# Shaping a nanobody against a DUF3630 family protein

A negatively charged glutamate stands beside a stretch of hydrophobic helix on a DUF3630 family protein from Hymenobacter. Together with the protein's N-terminal segment, this surface is the site addressed here by a 121-residue nanobody. All structures and binding effects below are computed, and only experiments could confirm them.

Target sequence: MQIDFIEPWAAVGGEQASIEEELRRELSSDNALYGINLRALGRRVDCDDVLFETLSENVNFRLALVHLTWSGMAELRLWPSTKLFANTEEFVTQMLMDAQGYNS

Starting nanobody: QVQLVETGGGLVQPGGSLRLSCAASGFTSSPQLSGWARQVPGKGLEWVSYITSGGGAYYQDSVKGRFTISRDNAKSTVYLQMNSLKPEDTAVYYCATYSITDYNVNVKLSWGQGTQVTVSS

Backbone model:
């Protein structure tokens, strides 16, 4: 999947593997994303929000926005916080809202 | 490929109106997320308004109530009706469209060449 991002969102580059490894460390077995194959696509340049695509076909979402804590360990309760998108149009809508707030 | 052509820009007095049009061609699939961005002199590019494939319309706070986005799918055209124009609305207005394929395989952003809008007394 390729998405043409606009600021503050940007495509992940050489950091993709480290971002995906950090997500695996932060997810506990109680997290809804636990055990789901995810690939990092984009990140915000102004915070630790990362967009992941699901590589699994047995889930009801295509993209997940995750606020990484960079703690290096499994998080408790509701962390890392997530927002799920059924399709890319829902994410592009969010990205356009973020762009309006960022450049205003 | 995808081509976007803007029309309707020009010089207008404060309080005046303009209607921008963006004719699109070269799309192989629908739906599309379409909209308008503007380049204000001395500032970065900012989104003004967009319309989703389902018809939901969204507006930057500074243009709410003055601007109306609409789409005619039969003509593959997106419109921006701009009323009560202010000097602060002076910018190059770009049409932009995200082409979104079935099952979200690719999301491609396409831009027009831009049309100048100048609001001056």
């Amino acid at each position: 999947m390729q998405i043409d991002f606009i600021e503050p969102w940007a495509a992940v580059g050489g950091e993709q593997a480290s971002i995906e490894e950090e997500l695996r460390r932060e997810l506990s077995s109680d997290n809804a994303l636990y055990g789901i194959n995810l690939r990092a696509l984009g990140r915000r340049v102004d915070c630790d929000d990362v967009l992941f695509e699901t590589l699994s076909e047995n889930v009801n979402f295509r993209l997940a926005l995750v606020h990484l804590t960079w703690s290096g360990m499994a998080e408790l309760r509701l962390w890392p916080s997530t927002k799920l998108f059924a399709n890319t149009e829902e994410f592009v809508t969010q990205m356009l809202m973020d762009a309006q707030g960022y450049n205003s | 490929q995808v081509q976007l052509v803007e029309t309707g820009g020009g010089l207008v007095q404060p309080g005046g109106s303009l209607r921008l049009s963006c004719a699109a061609s070269g799309f192989t699939s629908s739906p599309q997320l379409s909209g308008w961005a503007r380049q204000v002199p001395g500032k970065g590019l900012e989104w003004v308004s967009y319309i989703t494939s389902g018809g939901g319309a969204y507006y930057q706070d500074s243009v709410k109530g003055r601007f109306t986005i609409s789409r005619d799918n039969a003509k593959s055209t997106v419109y921006l009706q701009m009323n009560s124009l202010k000097p602060e609305d002076t910018a190059v207005y770009y049409c932009a469209t995200y082409s979104i394929t079935d099952y979200n395989v690719n999301v491609k952003l396409s831009w027009g060449q831009g049309t100048q809008v100048t609001v001056s007394s």

Residues are numbered sequentially along each chain, without an antibody numbering scheme. Initially, the binder's CDR1, CDR2 and framework Trp47 cover the target helix around Glu89, Val92, Thr93 and Leu96. CDR3 reaches this helix too, and pairs backbone to backbone with target Gln2 and Asp4. Each mutant is made from, and compared with, the best design so far, called the incumbent.

## 1. Y59I/I100L

Binder Tyr59 in CDR2 only grazes target Gln100, while Ile100 in CDR3 packs against target Glu89. If Y59I/I100L is made, the binder is predicted to bind far worse. No reliable pose emerges, so the contacts cannot explain the loss. Both substitutions are discarded.

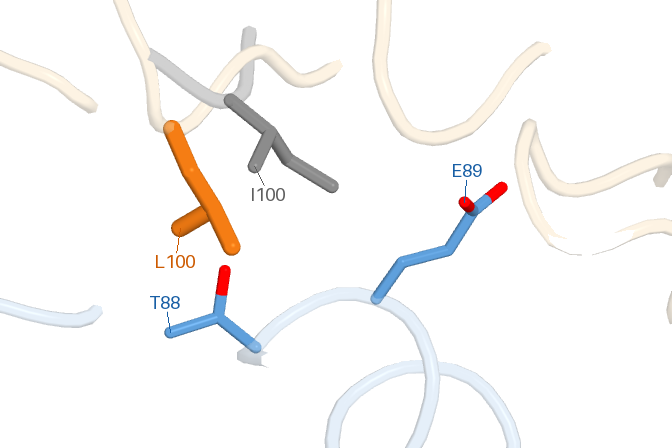
I100L is laid onto the incumbent's pose near target Thr88 and Glu89, with the old side chain gray, the new one orange and target residues blue. Only one of the repeated predictions is pictured each time, with dashes for its possible hydrogen bonds; the discussion ignores those that don't recur across predictions.

## 2. Q32L/Y98F

Binder Gln32 in CDR1 has no steady partner. Tyr98 in CDR3 hydrogen-bonds to the backbone of target Asp4 and packs against Val92 and Met95. With Q32L/Y98F, the complex is expected to form more readily.

Leu32 now rests against target Glu89, whose side chain has a nonpolar stem. Phe98 gives up the hydrogen bond but extends its packing to Leu96. Added hydrophobic contact probably outweighs the lost bond, although neither substitution can be credited alone. This mutant becomes the incumbent.

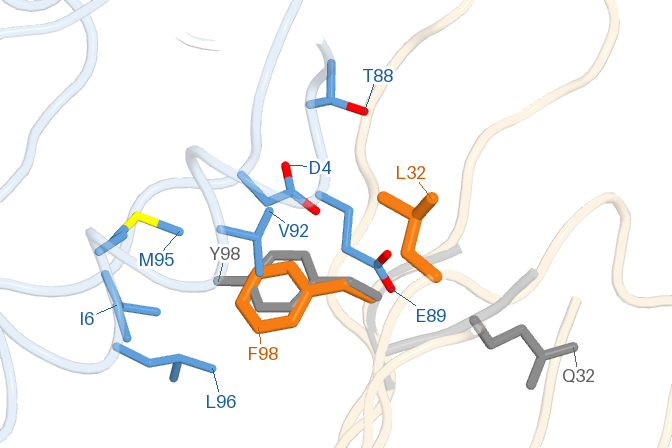
Y98F and Q32L are shown with target Asp4, Glu89, Val92, Met95 and Leu96.

## 3. Y50W/S53N

In CDR2, Tyr50 lies on target Leu96, and Ser53 hydrogen-bonds to Glu89 through both backbone and side chain. The Y50W/S53N mutant's predicted grip is about as tight as before.

The larger Trp50 also reaches target Met97, while Asn53 retains only the backbone bond. A gain may offset a loss, or both may matter little. The incumbent stays.

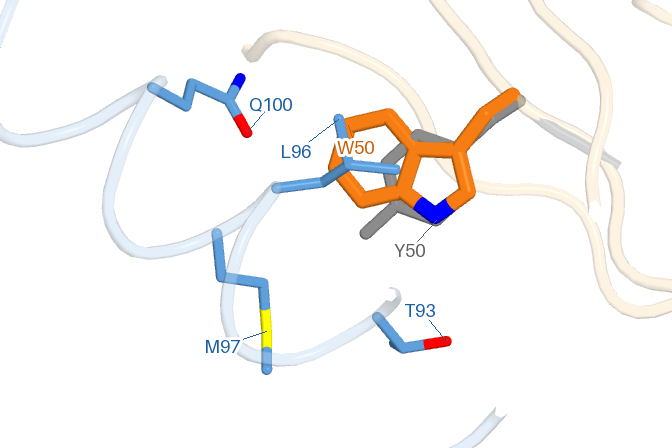
Y50W is shown beside target Thr93, Leu96, Met97 and Gln100.

## 4. L33V/K108R

Binder Leu33 in CDR1 packs against target Val92 and Leu96. Lys108 in CDR3, initially salt-bridged to target Asp4, scarcely touches it in the incumbent. If L33V/K108R is introduced, the computed verdict for binding is improvement.

Val33 keeps the same partners, Arg108 forms a salt bridge with Asp4, and binder Phe98 now also reaches target Ile6. Arginine's broad charged group suits a carboxylate, and the smaller valine may let neighboring residues settle closer. The pair is carried forward in the new incumbent.

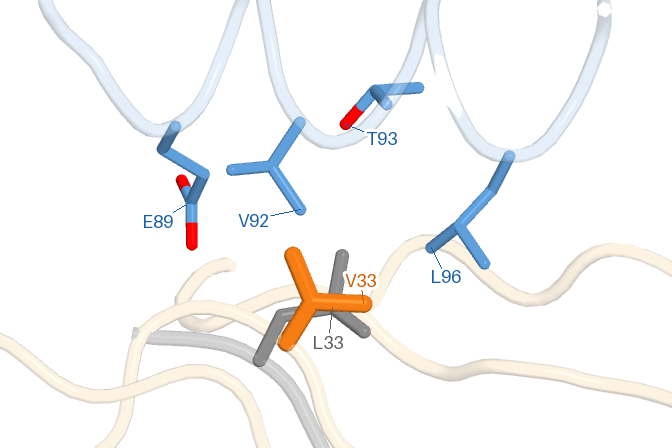
L33V is shown with target Glu89, Val92, Thr93 and Leu96.

## 5. V33R/V107H

Binder Val33 covers target Val92 and Leu96. Val107 in CDR3 pairs its backbone with target Gln2 and Asp4 and packs against Ile3 and Thr88. With V33R/V107H, the binder is predicted to bind far worse.

The pose changes: Arg33 forms a salt bridge with target Glu75 and lies against Trp79, while His107 packs against and hydrogen-bonds to His67. The original hydrophobic seats probably accommodate these larger polar groups poorly. The incumbent stays.

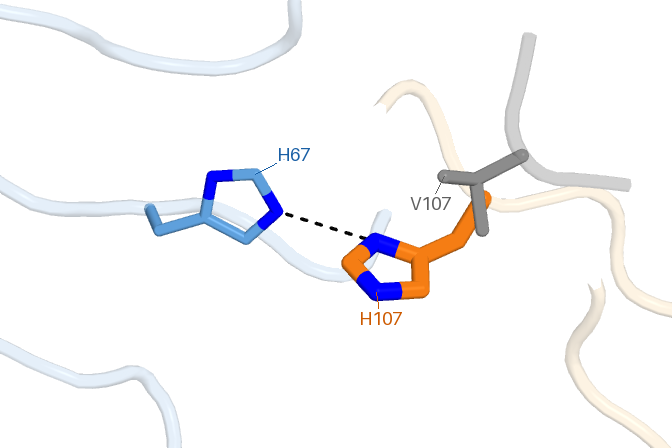
V107H is shown near target His67, with the old binder laid onto the new pose.

## 6. V105G/N106D

In CDR3, Val105 touches target Met1, and Asn106 packs against Gln2 and hydrogen-bonds to its backbone. After V105G/N106D, the complex is expected to form about as readily.

Asp106 preserves the asparagine's interactions, Gly105 barely reaches Met1, and binder Leu109 loses its packing on target Asp4. The contact with Met1 therefore seems dispensable. Neither substitution is kept.

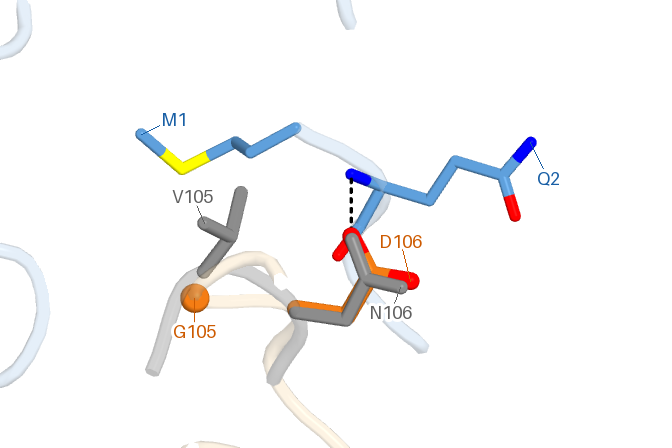
N106D and V105G are shown beside target Met1 and Gln2.

## 7. F98R/V105M

Binder Phe98 sits among target Ile6, Val92, Met95 and Leu96, and Val105 touches Met1. The F98R/V105M mutant's predicted grip is far looser.

No dependable pose is found. Since position 105 tolerates glycine, suspicion falls on placing arginine's charge in a hydrophobic cluster, although methionine is not tested alone. The incumbent stays.

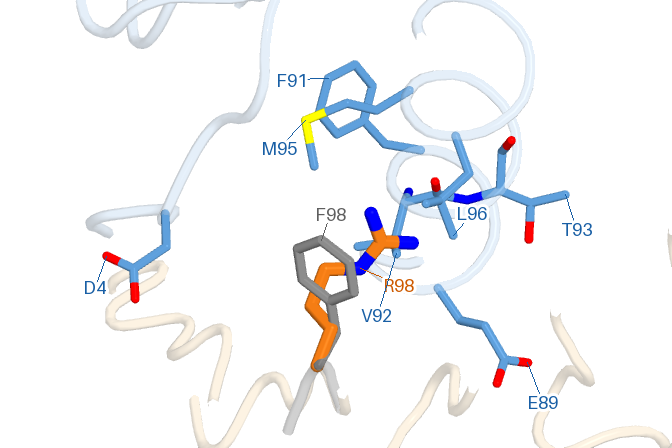
F98R is laid onto the incumbent's pose near target Val92, Met95 and Leu96.

## 8. L32V/L109A

Binder Leu32 rests on target Glu89. Leu109 in CDR3 packs against target Asp4 and bonds to it through its own backbone. For L32V/L109A, the computed verdict is severe impairment.

Val32 still touches Glu89, Ala109 keeps only the backbone bond, and binder Trp47 gains contact with target Gln100. Shortening both leucines probably buries less surface. However, the packing of position 109 on Asp4 also disappears in mutant 6 without evident cost, so the contacts explain this only partly. The incumbent stays.

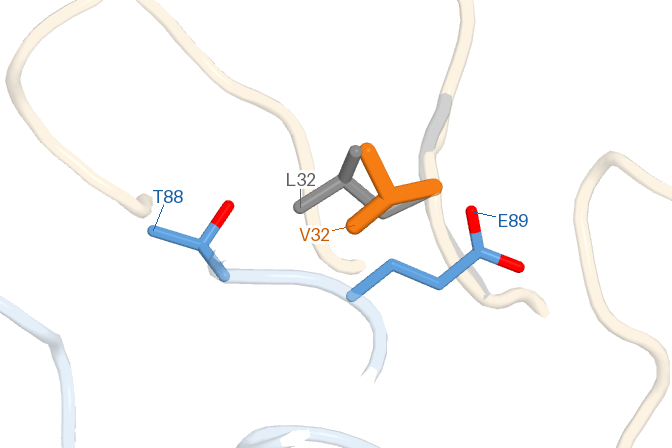
L32V is shown beside target Thr88 and Glu89.

## 9. S53F/V107T

Binder Ser53 hydrogen-bonds to target Glu89, and Val107 lies against Ile3 and Thr88 while pairing with the N-terminal backbone. If S53F/V107T is made, binding is predicted to be far worse.

The model yields no trustworthy pose. Phenylalanine replaces a small hydrogen-bond donor with a bulky ring, and threonine, though shaped like valine, brings a hydroxyl into nonpolar packing. Either could be responsible, and both are dropped.

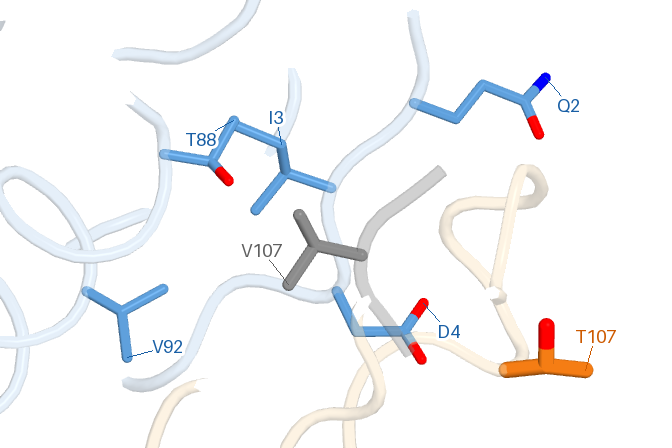
V107T is laid onto the incumbent's pose near target Gln2, Ile3, Asp4 and Thr88.

## 10. Y58F/F98L

Binder Tyr58 in CDR2 packs against target Thr93, and Phe98 spans Ile6, Val92, Met95 and Leu96. With Y58F/F98L, the complex is expected to form far less readily.

Phe58 shifts to target Gln100, and Leu98 holds only Leu96. Binder Leu32 and Ile100 gain contacts along the helix, but Val33 leaves Val92, Trp47 leaves Leu96, and Ser53 loses its backbone bond to Glu89. Leucine may be too small to fill the ring's place, letting the interface slip. The incumbent stays.

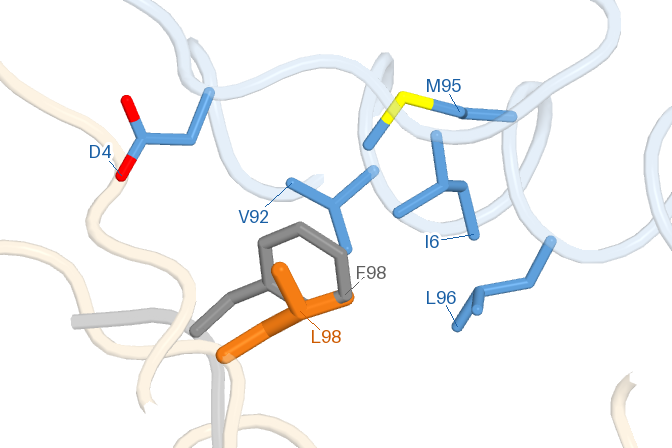
F98L is shown with target Ile6, Val92, Met95 and Leu96.

## 11. V107L/R108G

Binder Val107 packs against target Ile3 and Thr88, and Arg108 forms the salt bridge with Asp4. The V107L/R108G mutant's modelled grip is far looser.

Leu107 keeps the backbone pairing and Ile3 but trades Thr88 for Val92, while binder Leu32 picks up Thr88. Gly108 hardly touches Asp4. The lost salt bridge, glycine's flexibility and leucine's different shape could all contribute. The incumbent stays.

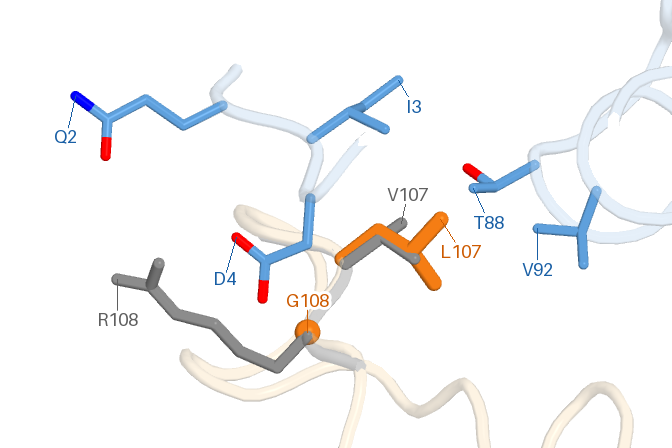
V107L and R108G are shown with target Gln2, Ile3, Asp4, Thr88 and Val92.

## 12. F98L/N106T

Binder Phe98 fills the hydrophobic cluster around target Met95, and Asn106 bonds to the backbone of target Gln2. If F98L/N106T is introduced, the predicted result is severe impairment.

Leu98 again touches only Leu96, and Thr106 packs against Gln2 without the hydrogen bond. The same shrunken contact in mutants 10 and 12 suggests that position 98 needs an aromatic ring, though each carries another substitution. The incumbent stays.

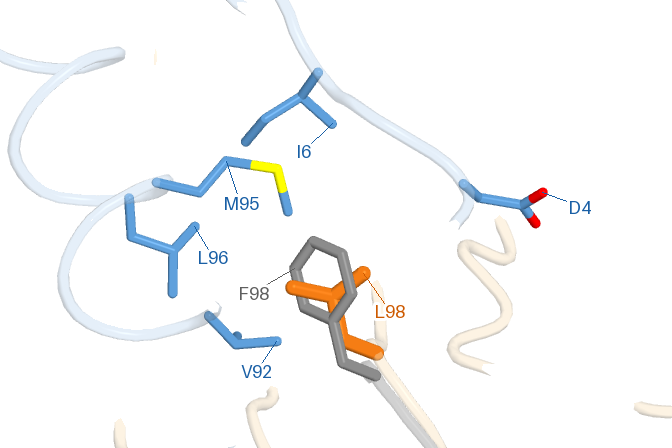
F98L is shown near target Asp4, Ile6, Val92, Met95 and Leu96.

## 13. L32E/S53W

Binder Leu32 and Ser53 both meet target Glu89, by packing and hydrogen bonding respectively. After L32E/S53W, the binder is predicted to bind far worse.

No convincing pose is obtained. Glu32 would plausibly repel the target's glutamate, and tryptophan may crowd the space that serine occupies. Neither is kept.

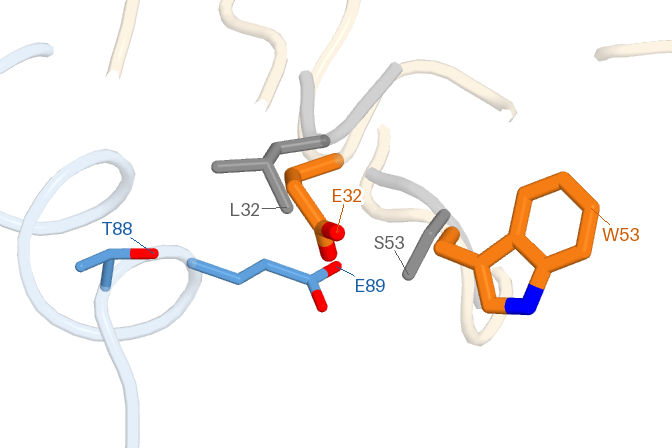
S53W and L32E are shown with target Thr88 and Glu89.

## 14. Y50N/R108F

Binder Tyr50 covers target Leu96, and Arg108 pairs with Asp4. If the binder undergoes Y50N/R108F, the complex is expected to form less readily.

Asn50 still touches Leu96 and adds a hydrogen bond to target Gln100, but Phe108 barely meets Asp4, and binder Asn106 loses its packing on Gln2. Binder Trp47, Tyr58 and Ile100 gain contacts with target Ala99, Met97 and Thr88, respectively. These apparently fail to repay the lost salt bridge and the smaller side chain at position 50. The incumbent stays.

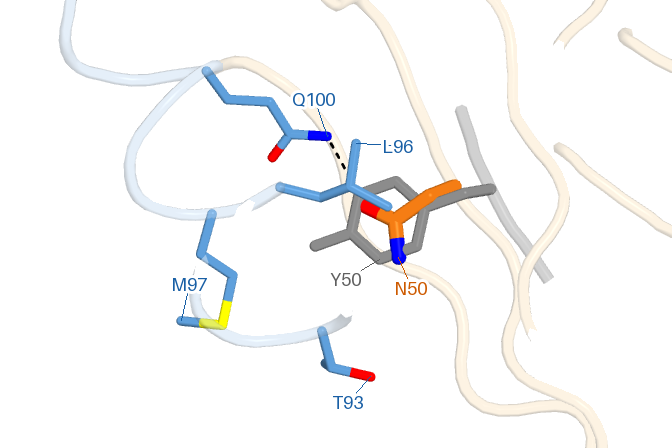
Y50N is shown beside target Thr93, Leu96, Met97 and Gln100.

## 15. S53I/L109V

Binder Ser53 hydrogen-bonds to target Glu89, and Leu109 both packs against and bonds to Asp4. The S53I/L109V mutant's predicted grip is looser than before.

Val109 retains the leucine's interactions, and binder Leu32 gains target Thr88. Ile53, however, merely packs against Glu89. Losing the backbone bond as well as the side-chain bond, unlike Asn53 in mutant 3, is a likely cause. The incumbent stays.

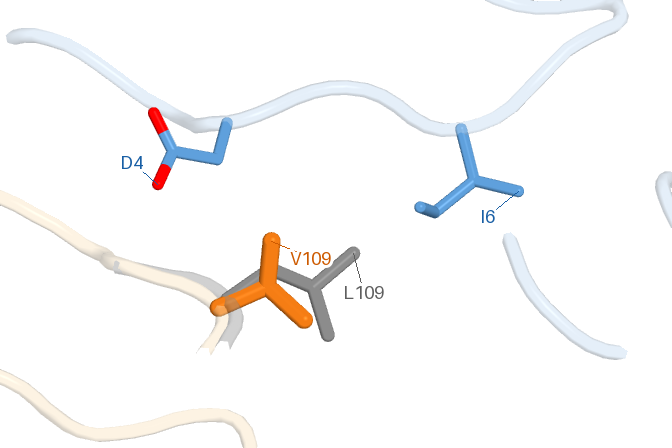
L109V is shown with target Asp4 and Ile6.

## 16. V33M/S53D

Binder Val33 sits on target Val92 and Leu96, and Ser53 bonds to Glu89. For V33M/S53D, the computed verdict is severe impairment.

Met33 touches Leu96 but loses Val92. Asp53 keeps just the backbone bond, as the similarly sized Asn53 does without evident harm. That comparison points to repulsion between the aspartate and Glu89, to a poor fit of methionine, or to both. The incumbent stays.

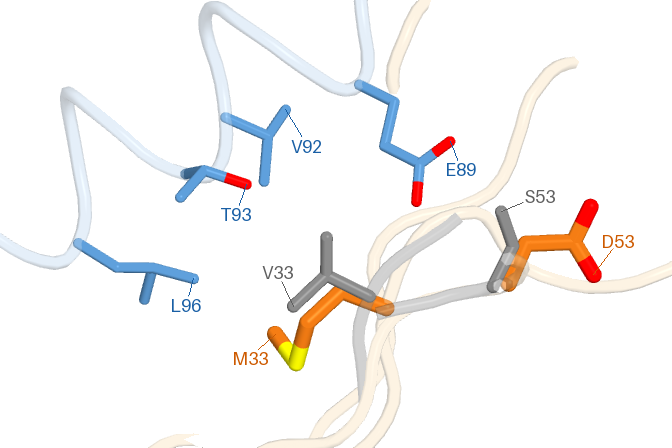
V33M and S53D are shown with target Glu89, Val92, Thr93 and Leu96.

## 17. L32H/V107K

Binder Leu32 packs against target Glu89, and Val107 lies against Ile3 and Thr88 while pairing with Gln2 and Asp4. If L32H/V107K is made, the binder is predicted to bind far worse.

There is no reliable pose to inspect. Both substitutions replace nonpolar packing groups with polar ones, and a long, charged lysine seems especially ill suited to valine's compact seat. Both are discarded.

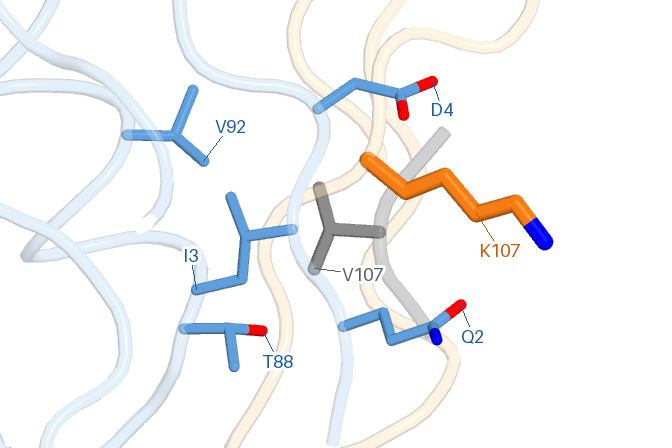
V107K is laid onto the incumbent's pose near target Ile3, Asp4, Thr88 and Val92.

## What this target wants from a binder

The best design is mutant 4, which carries Q32L/L33V/Y98F/K108R. It is predicted to bind far better than the starting nanobody, with moderate confidence in the modelled interface.

Final sequence: QVQLVETGGGLVQPGGSLRLSCAASGFTSSPLVSGWARQVPGKGLEWVSYITSGGGAYYQDSVKGRFTISRDNAKSTVYLQMNSLKPEDTAVYYCATFSITDYNVNVRLSWGQGTQVTVSS

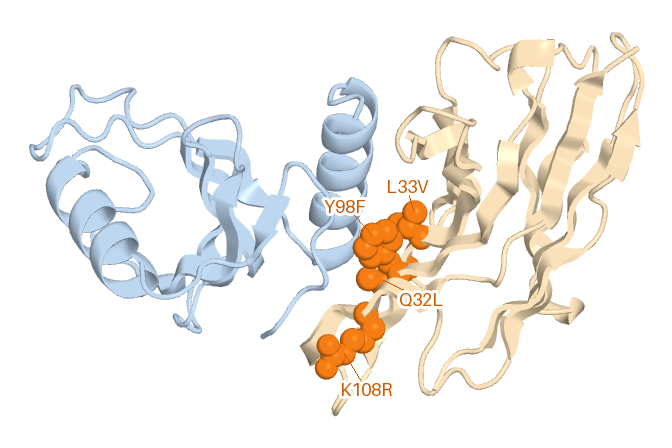
The final complex is shown with the target pale blue, the binder pale orange and the side chains that differ from the start as orange spheres.

Because substitutions come in pairs, preferences at single positions remain inferences. Over target Ile6, Val92, Met95 and Leu96, the predictions favor phenylalanine at binder position 98 and a compact valine at 33, flanked by the aromatic residues at 47, 50 and 58. Around target Glu89, they favor leucine at 32 and a small, neutral, polar residue at 53 that preserves the backbone hydrogen bond.

Along the target's N-terminal segment, the predictions favor backbone pairing through Val107, arginine at 108 opposite Asp4, leucine at 109, and asparagine or aspartate at 106. Position 105 appears more forgiving. They disfavor acidic residues facing Glu89, bulky hydrophobic groups at 53, charged or polar replacements at 33 and 107, and leucine or arginine in place of the ring at 98.